# Tuning a helical minibinder against a DUF306 domain protein

The target is a DUF306 domain-containing protein from Hydrogenophaga, possibly one domain of it: MTRPLNLRRRHVLLALPLTAAGCAGLSAAPAPVLVGTEWRLESLGGKDLPASSQASLTFPESGRVAGNASCNRFFGTYTQTGQKLSFSQMGSTRMACIGPAAEQETRYLAALQKATGFEVDGGRLILRLSGQEPPLRFSRVR

The starting binder has 68 residues: SKEEMKKLFEEFLDKAPEYQNATPEEFKKFLEEYEERFLEILEDPEDDNYWMFKRFAKDQLEYLEANQ

Here is the predicted structure of the unmutated complex.
Amino acid sequence: MTRPLNLRRRHVLLALPLTAAGCAGLSAAPAPVLVGTEWRLESLGGKDLPASSQASLTFPESGRVAGNASCNRFFGTYTQTGQKLSFSQMGSTRMACIGPAAEQETRYLAALQKATGFEVDGGRLILRLSGQEPPLRFSRVR
Amino acid sequence: SKEEMKKLFEEFLDKAPEYQNATPEEFKKFLEEYEERFLEILEDPEDDNYWMFKRFAKDQLEYLEANQ
Repeated sequence: MTRPLNLRRRHVLLALPLTAAGCAGLSAAPAPVLVGTEWRLESLGGKDLPASSQASLTFPESGRVAGNASCNRFFGTYTQTGQKLSFSQMGSTRMACIGPAAEQETRYLAALQKATGFEVDGGRLILRLSGQEPPLRFSRVR
Repeated sequence: SKEEMKKLFEEFLDKAPEYQNATPEEFKKFLEEYEERFLEILEDPEDDNYWMFKRFAKDQLEYLEANQ
């Protein structure tokens, strides 16, 4: 059993909410936690997707990403430093895929490869892409 | 090594399209051959390429079984 975020295992002496009562003395809010979250893609290329779209993005474990690209499932890894985010090259299943769903799948996977950062705002995830490409926008599933 | 695991996963993905219309039993034999090869070189049980192989294998087999 691995616990990469378990910094509490040790008898850490640092229980100091050092008098930073104003909260203004600390940096901005910490980066949102992605692990354990699931997201539905709502916008691709600046266009809203149909309600029937099944494209998704999930973060099942630290450094691991998966989802539905429209027809096929995909799997990969990611790195995160603060609000910076990038994905590895993805593997995907080989289900039959034709028509608009195939085009959407291709565009979605290509867009993920351009991700440079992210923001989480309430029930929304926004992935910023390199260049001047419109961001990917998601709504929270769980 | 991680590089060997990555290369093996890429080889697996390159061959997987040959099996997209396979029976579940044919696909299982394909999976068994690759799993043996992964296990021969696996050093880290948390290897990402091995994890991706297992996820692909599970999801693709379920698809083939459902479309039997």

The target site runs across several strands and their loops, with Phe75 at its center and Arg64, Arg73 and Arg94 around it. The binder lays helix 3 over this surface. Its Trp51, Met52 and Phe56 gather around target Phe75, while its Asp48 and Asp59 form salt bridges with target Arg64 and Arg73, respectively.

Every structure and binding effect described here is a computational prediction, not a measurement. Each design is compared with the parent sequence, meaning the best one so far.

## 1. E10D+E36K

This pair of swaps is computed to be unfavorable. Neither original glutamate holds a steady contact with the target, yet the design cannot be placed on it reliably. The contacts do not explain the loss.

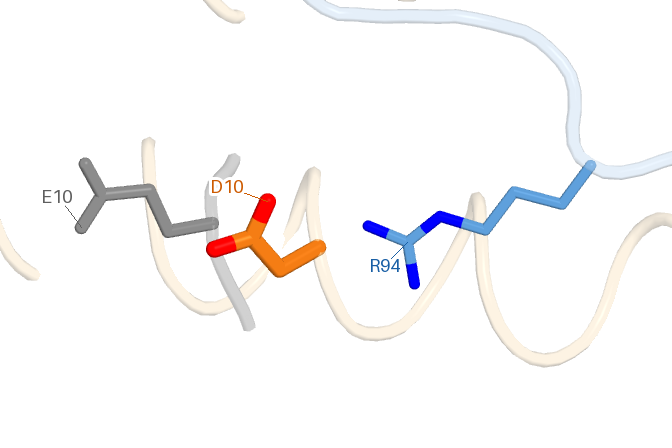
E10D near target Arg94, with the old side chain gray, the new one orange and the target blue. Dashes in these pictures mark polar contacts in a single prediction; the text goes by what most predictions agree on, which may be fewer bonds.

## 2. L13Q+D48Y+M52L

These swaps bring a large predicted loss, and the binding position becomes uncertain. Tyrosine cannot reproduce the salt bridge from binder Asp48 to target Arg64, and branched leucine may fit target Phe75 and Gly76 less well than flexible methionine. Either could matter, as could L13Q.

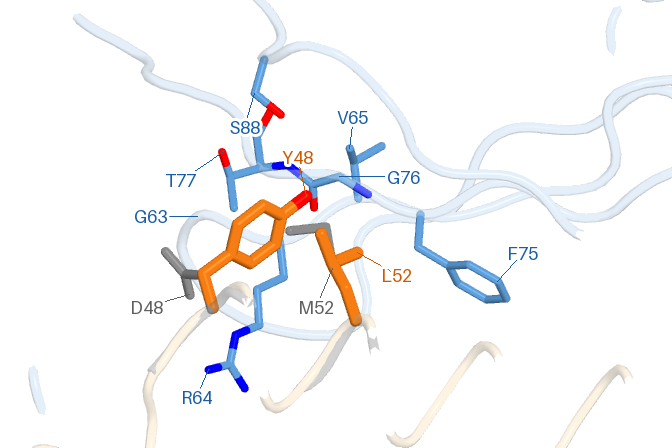
D48Y and M52L overlaid on the parent pose, near target Arg64, Phe75 and Thr77.

## 3. W51E+D59E+Y63M

This design is far inferior by the score, with no dependable model of the complex. Binder Trp51 had covered target Pro60, Arg64 and Phe75. Trading that broad ring for a carboxylate is a plausible cause, though the other swaps also alter contacting residues.

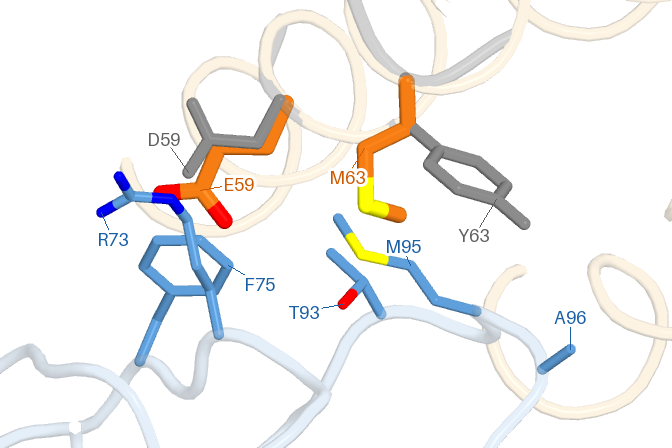
Y63M and D59E overlaid on the parent pose, near target Arg73, Phe75 and Met95.

## 4. E10D+Y63R

Together these are predicted to be harmless, but no improvement, so the parent sequence stays. Binder Arg63 keeps the tyrosine's contact with target Met95, reaches Asn72 and Thr93, and hydrogen-bonds to the Cys71 backbone. An aromatic ring seems dispensable here.

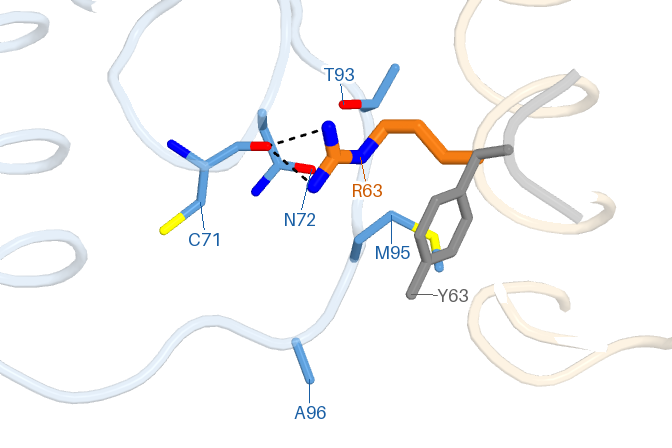
Y63R beside target Cys71, Asn72, Thr93 and Met95.

## 5. L13E+D48N+Y63E

The result is a predicted gain, and this becomes the parent sequence. Where binder Leu13 only grazed the target, Glu13 forms a salt bridge with its Arg94. Binder Asn48 holds target Arg64 by a hydrogen bond instead of a salt bridge, and binder Glu63 still lies against target Met95. The new charge pair may help, but no swap is tested alone.

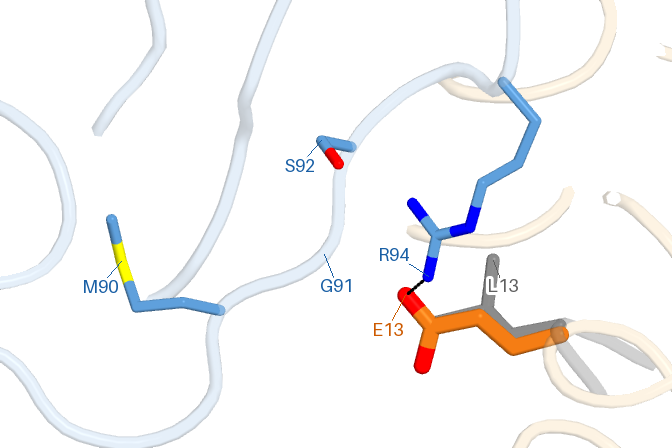
L13E beside target Gly91, Ser92 and Arg94.

## 6. E10D+N48D+F56I

This is a better predicted binder, and all three swaps carry forward. Binder Asp48 restores the salt bridge to target Arg64. Binder Ile56 keeps the phenylalanine's contacts with target Phe75, Ser92 and Thr93, exchanging Arg94 for Gly91. The binder's Phe9 and Glu13 also reach that glycine, so the smaller side chain may let helix 1 settle closer, although binder Gln60 loses a hydrogen bond.

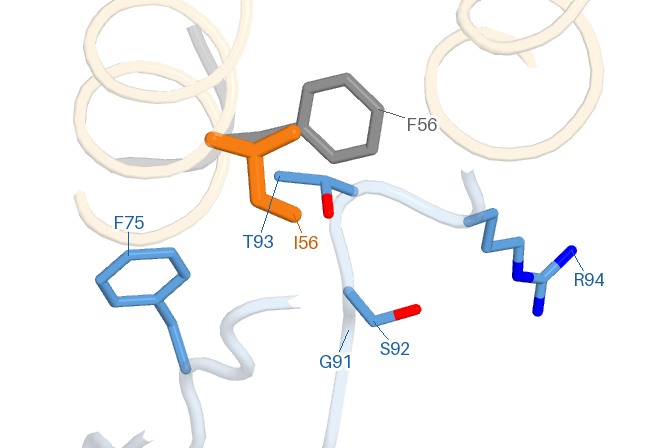
F56I among target Phe75, Gly91, Ser92 and Thr93.

## 7. E13Y+N49Y+W51D

The combination is predicted to be very harmful and yields no trustworthy placement. It removes the side chains that paired with target Arg94, hydrogen-bonded to Gln89 and covered part of Phe75. As in design 3, an acid replaces binder Trp51, adding to the suspicion that its ring matters.

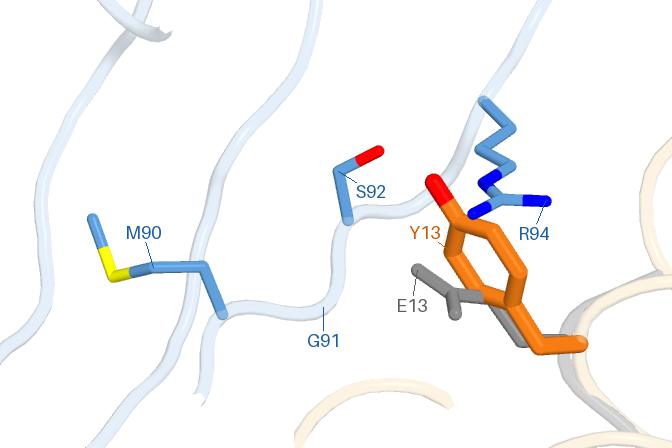
E13Y overlaid on the parent pose, near target Gly91, Ser92 and Arg94.

## 8. E13L+N67A

The design is superior by the score and becomes the parent sequence. Binder Leu13 returns, resting on target Gly91 and giving up the salt bridge to Arg94, which binder Ala16 now touches. Binder position 67 has no steady contact before or after. Nonpolar packing on exposed glycine may suit this spot, or alanine may stabilize helix 3. Either way, the salt bridge gained in design 5 appears unnecessary.

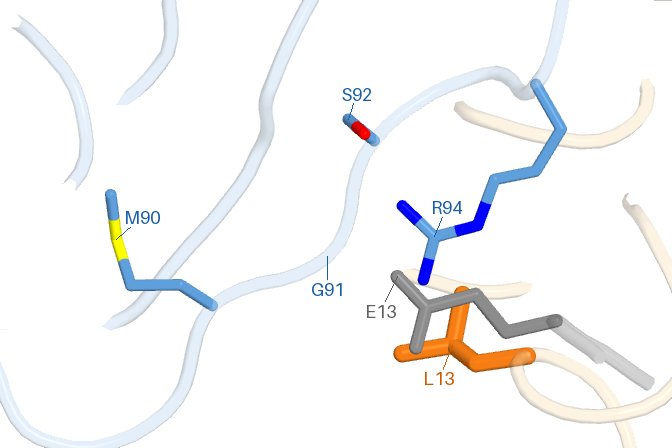
E13L beside target Gly91, Ser92 and Arg94.

## 9. A16M+D59Q+Q60E

A large predicted loss follows, leaving the binding arrangement unresolved. Binder Asp59 had paired with target Arg73, while binder Ala16 and Gln60 both met target Arg94. The swaps remove one charge, add another and introduce bulk, so blame cannot be assigned.

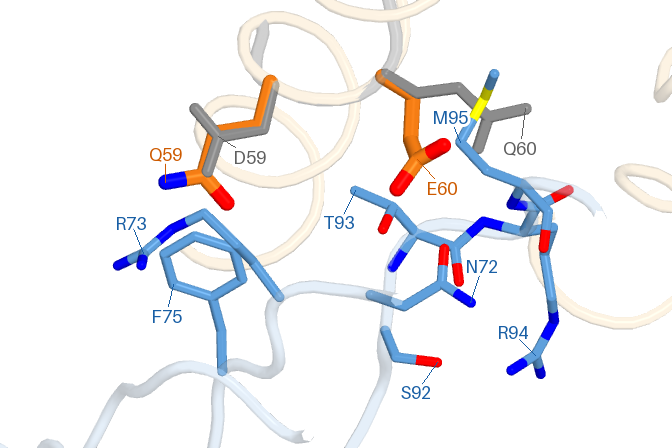
Q60E and D59Q overlaid on the parent pose, near target Arg73, Thr93 and Arg94.

## 10. E46K+R55Y+D59Q

This is a poorer predicted binder. Binder Lys46 keeps a backbone hydrogen bond to target Arg64, but the swaps at 46 and 59 each cost a salt bridge. At binder position 55, tyrosine touches target Ala66 instead of Phe75, and the whole binder shifts. Removing a positive charge near target Arg73 apparently does not compensate.

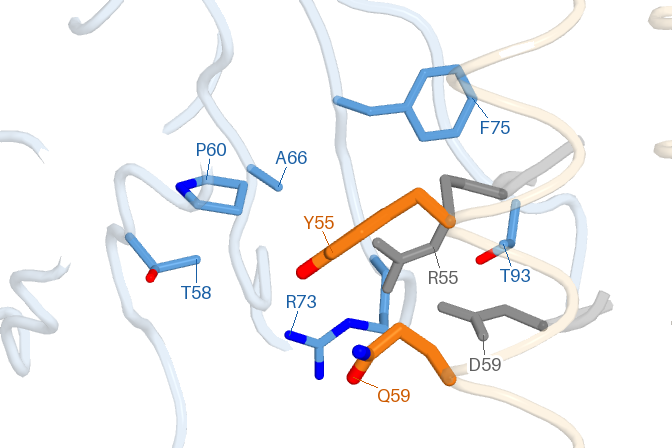
R55Y and D59Q near target Ala66, Arg73 and Phe75.

## 11. A16M+L31V

The pair is computed to be strongly unfavorable. Binder Met16 adds a contact with target Thr93, but binder Pro17, Gln20 and Gln60 lose target Arg94, Ala96 and Met95, respectively. The longer side chain may prop the binder off this loop, though L31V, outside the interface, could affect the fold.

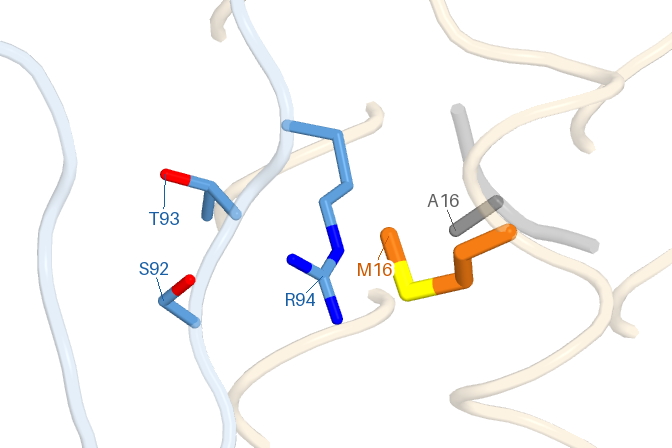
A16M beside target Ser92, Thr93 and Arg94.

## 12. A16M+Q60E

By the score, this design is far inferior. Binder Gln60 had nestled against target Thr93 through Met95 and hydrogen-bonded to the Arg94 backbone, whereas glutamate merely brushes the surface. Binder Met16 touches target Thr93 rather than Arg94. New salt bridges from binder Asp10 and Asp14 to that arginine seem a poor substitute for close fit.

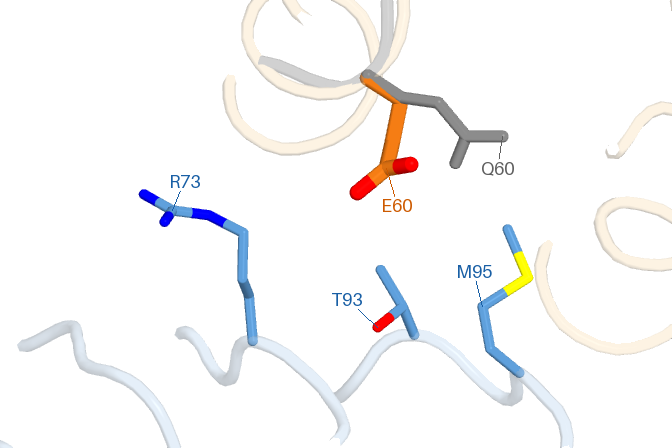
Q60E near target Arg73, Thr93 and Met95, with the old binder overlaid on the new pose.

## 13. R55Y+D59Q

These two swaps are predicted to be harmful. As in design 10, the binder shifts, its Tyr55 meets target Ala66, and its Gln59 touches target Arg73 without a salt bridge. E46K is therefore not needed for the loss, but the effects of these two remain entangled.

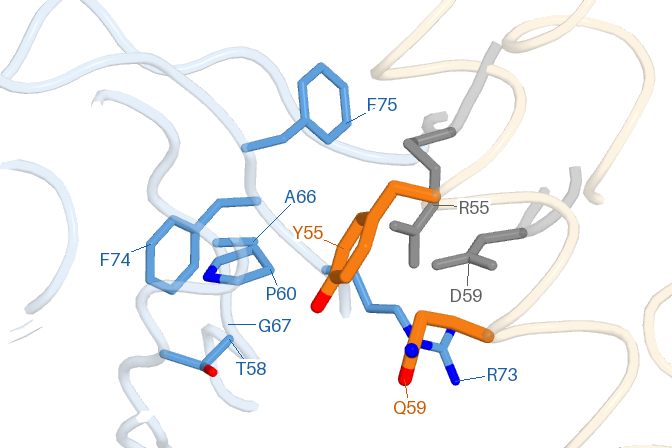
R55Y and D59Q among target Pro60, Ala66, Arg73 and Phe75.

## 14. K28E+R55Y+D59Q

Here the predicted loss is large. The shift and contact changes resemble design 13, which differs only by K28E. That charge reversal in binder helix 2 seems to add a cost, but the position makes no steady target contact, so the interface offers no explanation.

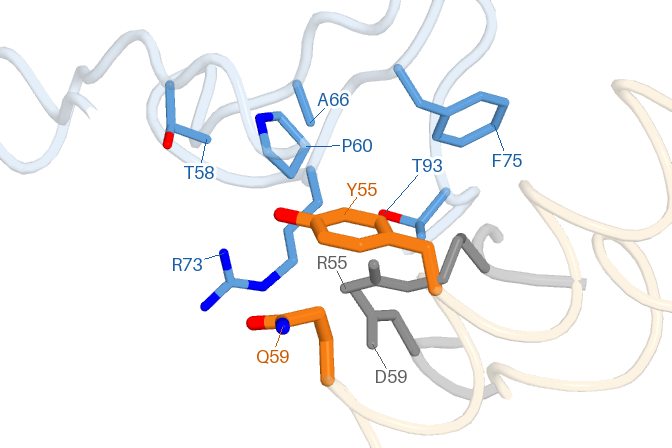
R55Y and D59Q with target Ala66, Arg73, Phe75 and Thr93.

## 15. A16M+R55Y

This is a much poorer predicted binder. Its Met16 meets target Thr93, and its Tyr55 lies on target Pro60 and Ala66 rather than Phe75. The binder shifts even with its Asp59 intact, pointing to R55Y as the likely source of the recurring movement.

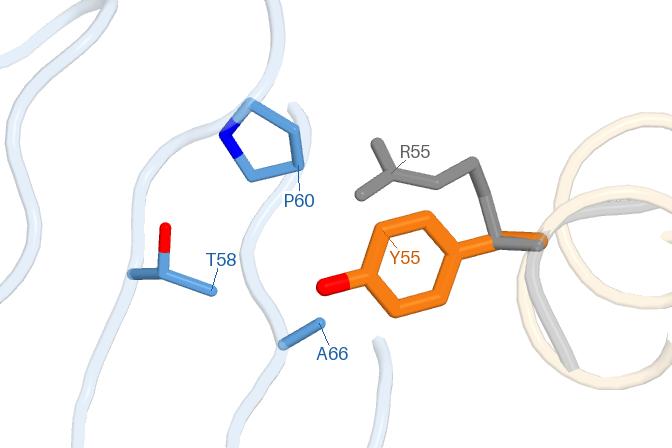
R55Y near target Thr58, Pro60 and Ala66, with the old binder overlaid on the new pose.

## 16. P17M+D47E+Q60E

The trio is computed to be highly unfavorable. Binder Glu60 keeps the hydrogen bond to the target Arg94 backbone and adds a salt bridge. However, binder Met17 lacks the proline's contact with that arginine, and binder Ala16 and Gln20 also lose their hold on the loop. Lost packing may again outweigh a new charge pair.

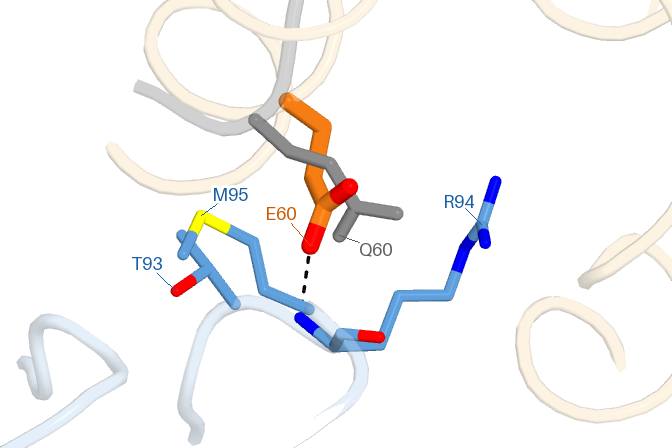
Q60E beside target Thr93, Arg94 and Met95.

## 17. F9R+Q60R+L64M

These swaps are predicted to be very harmful, and no reliable complex emerges. Binder Phe9 had rested on target Gln89 and Gly91, and binder Gln60 and Leu64 on target Met95. Two added arginines could disrupt that packing and be repelled by the arginine-rich site.

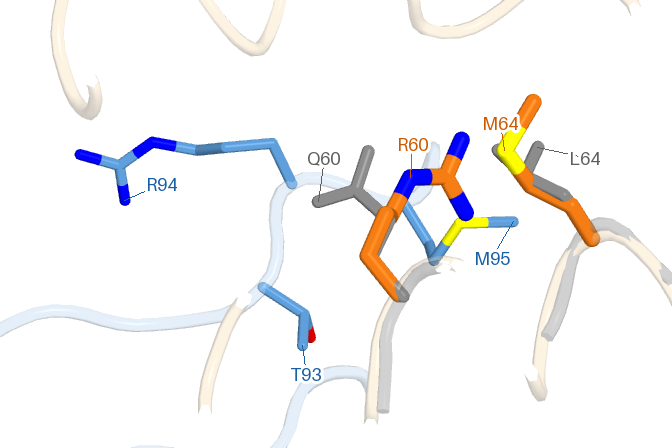
Q60R and L64M overlaid on the parent pose, near target Thr93, Arg94 and Met95.

## 18. Q20E+I56F+E63Y

The outcome is a large predicted loss. Binder Glu20 only skims the loop where glutamine lay against target Met95 and Ala96. Binder Phe56 reaches target Arg94 instead of Gly91, while binder Tyr63 keeps target Met95. The result fits a preference for isoleucine at 56, without isolating it.

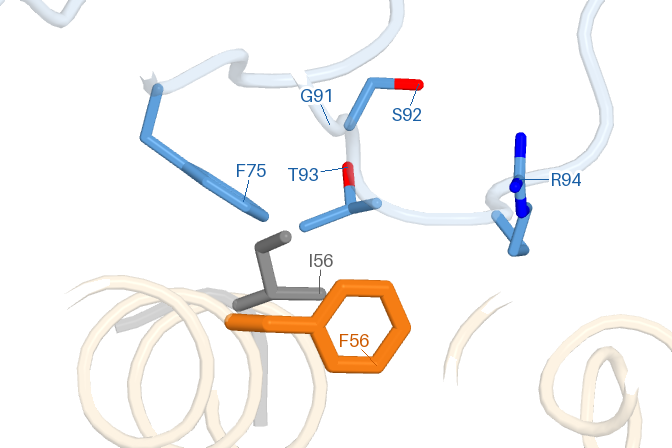
I56F among target Phe75, Gly91, Thr93 and Arg94.

## 19. D10N+A16M+D47E

This design is far inferior by the score, and its placement is uncertain. Binder Asp10 had hydrogen-bonded to target Gln89, while binder Asp47 hardly met the target. Crowding near target Arg94 is the likelier problem, since every design containing A16M fares badly, although that swap never appears alone.

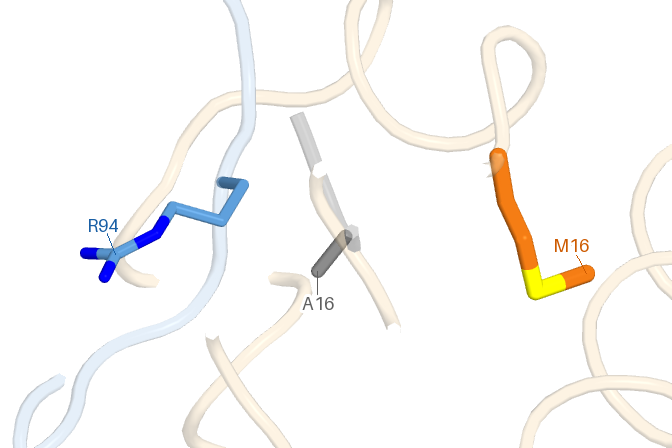
A16M overlaid on the parent pose, near target Arg94.

## What the target wants from a binder

Design 8 is the best overall: SKEEMKKLFDEFLDKAPEYQNATPEEFKKFLEEYEERFLEILEDPEDDNYWMFKRIAKDQLEELEAAQ

It differs from the start by E10D+F56I+Y63E+N67A and is a far better predicted binder, with a confidently modelled interface.

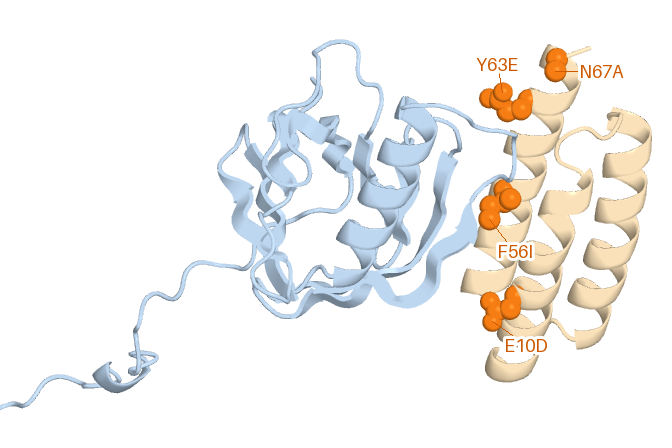
The final complex, with the target pale blue, the binder pale orange and side chains that differ from the start as orange spheres.

The predictions favor a nonpolar center over target Phe75, built from the binder's aromatic Trp51, flexible Met52 and compact Ile56. On either side, they favor acids at binder positions 48 and 59 to pair with target Arg64 and Arg73. Nonpolar binder Phe9 and Leu13 cover target Gly91.

Along the target loop from Thr93 to Ala96, the favored binder has a small Ala16, Pro17 and neutral glutamines at 20 and 60, while its position 63 accepts varied side chains. Because swaps always come in groups, these preferences are inferences. The predictions argue against acids at binder position 51, bulk at 16, tyrosine at 55 and either charge at 60, and against gaining a salt bridge at the expense of close packing.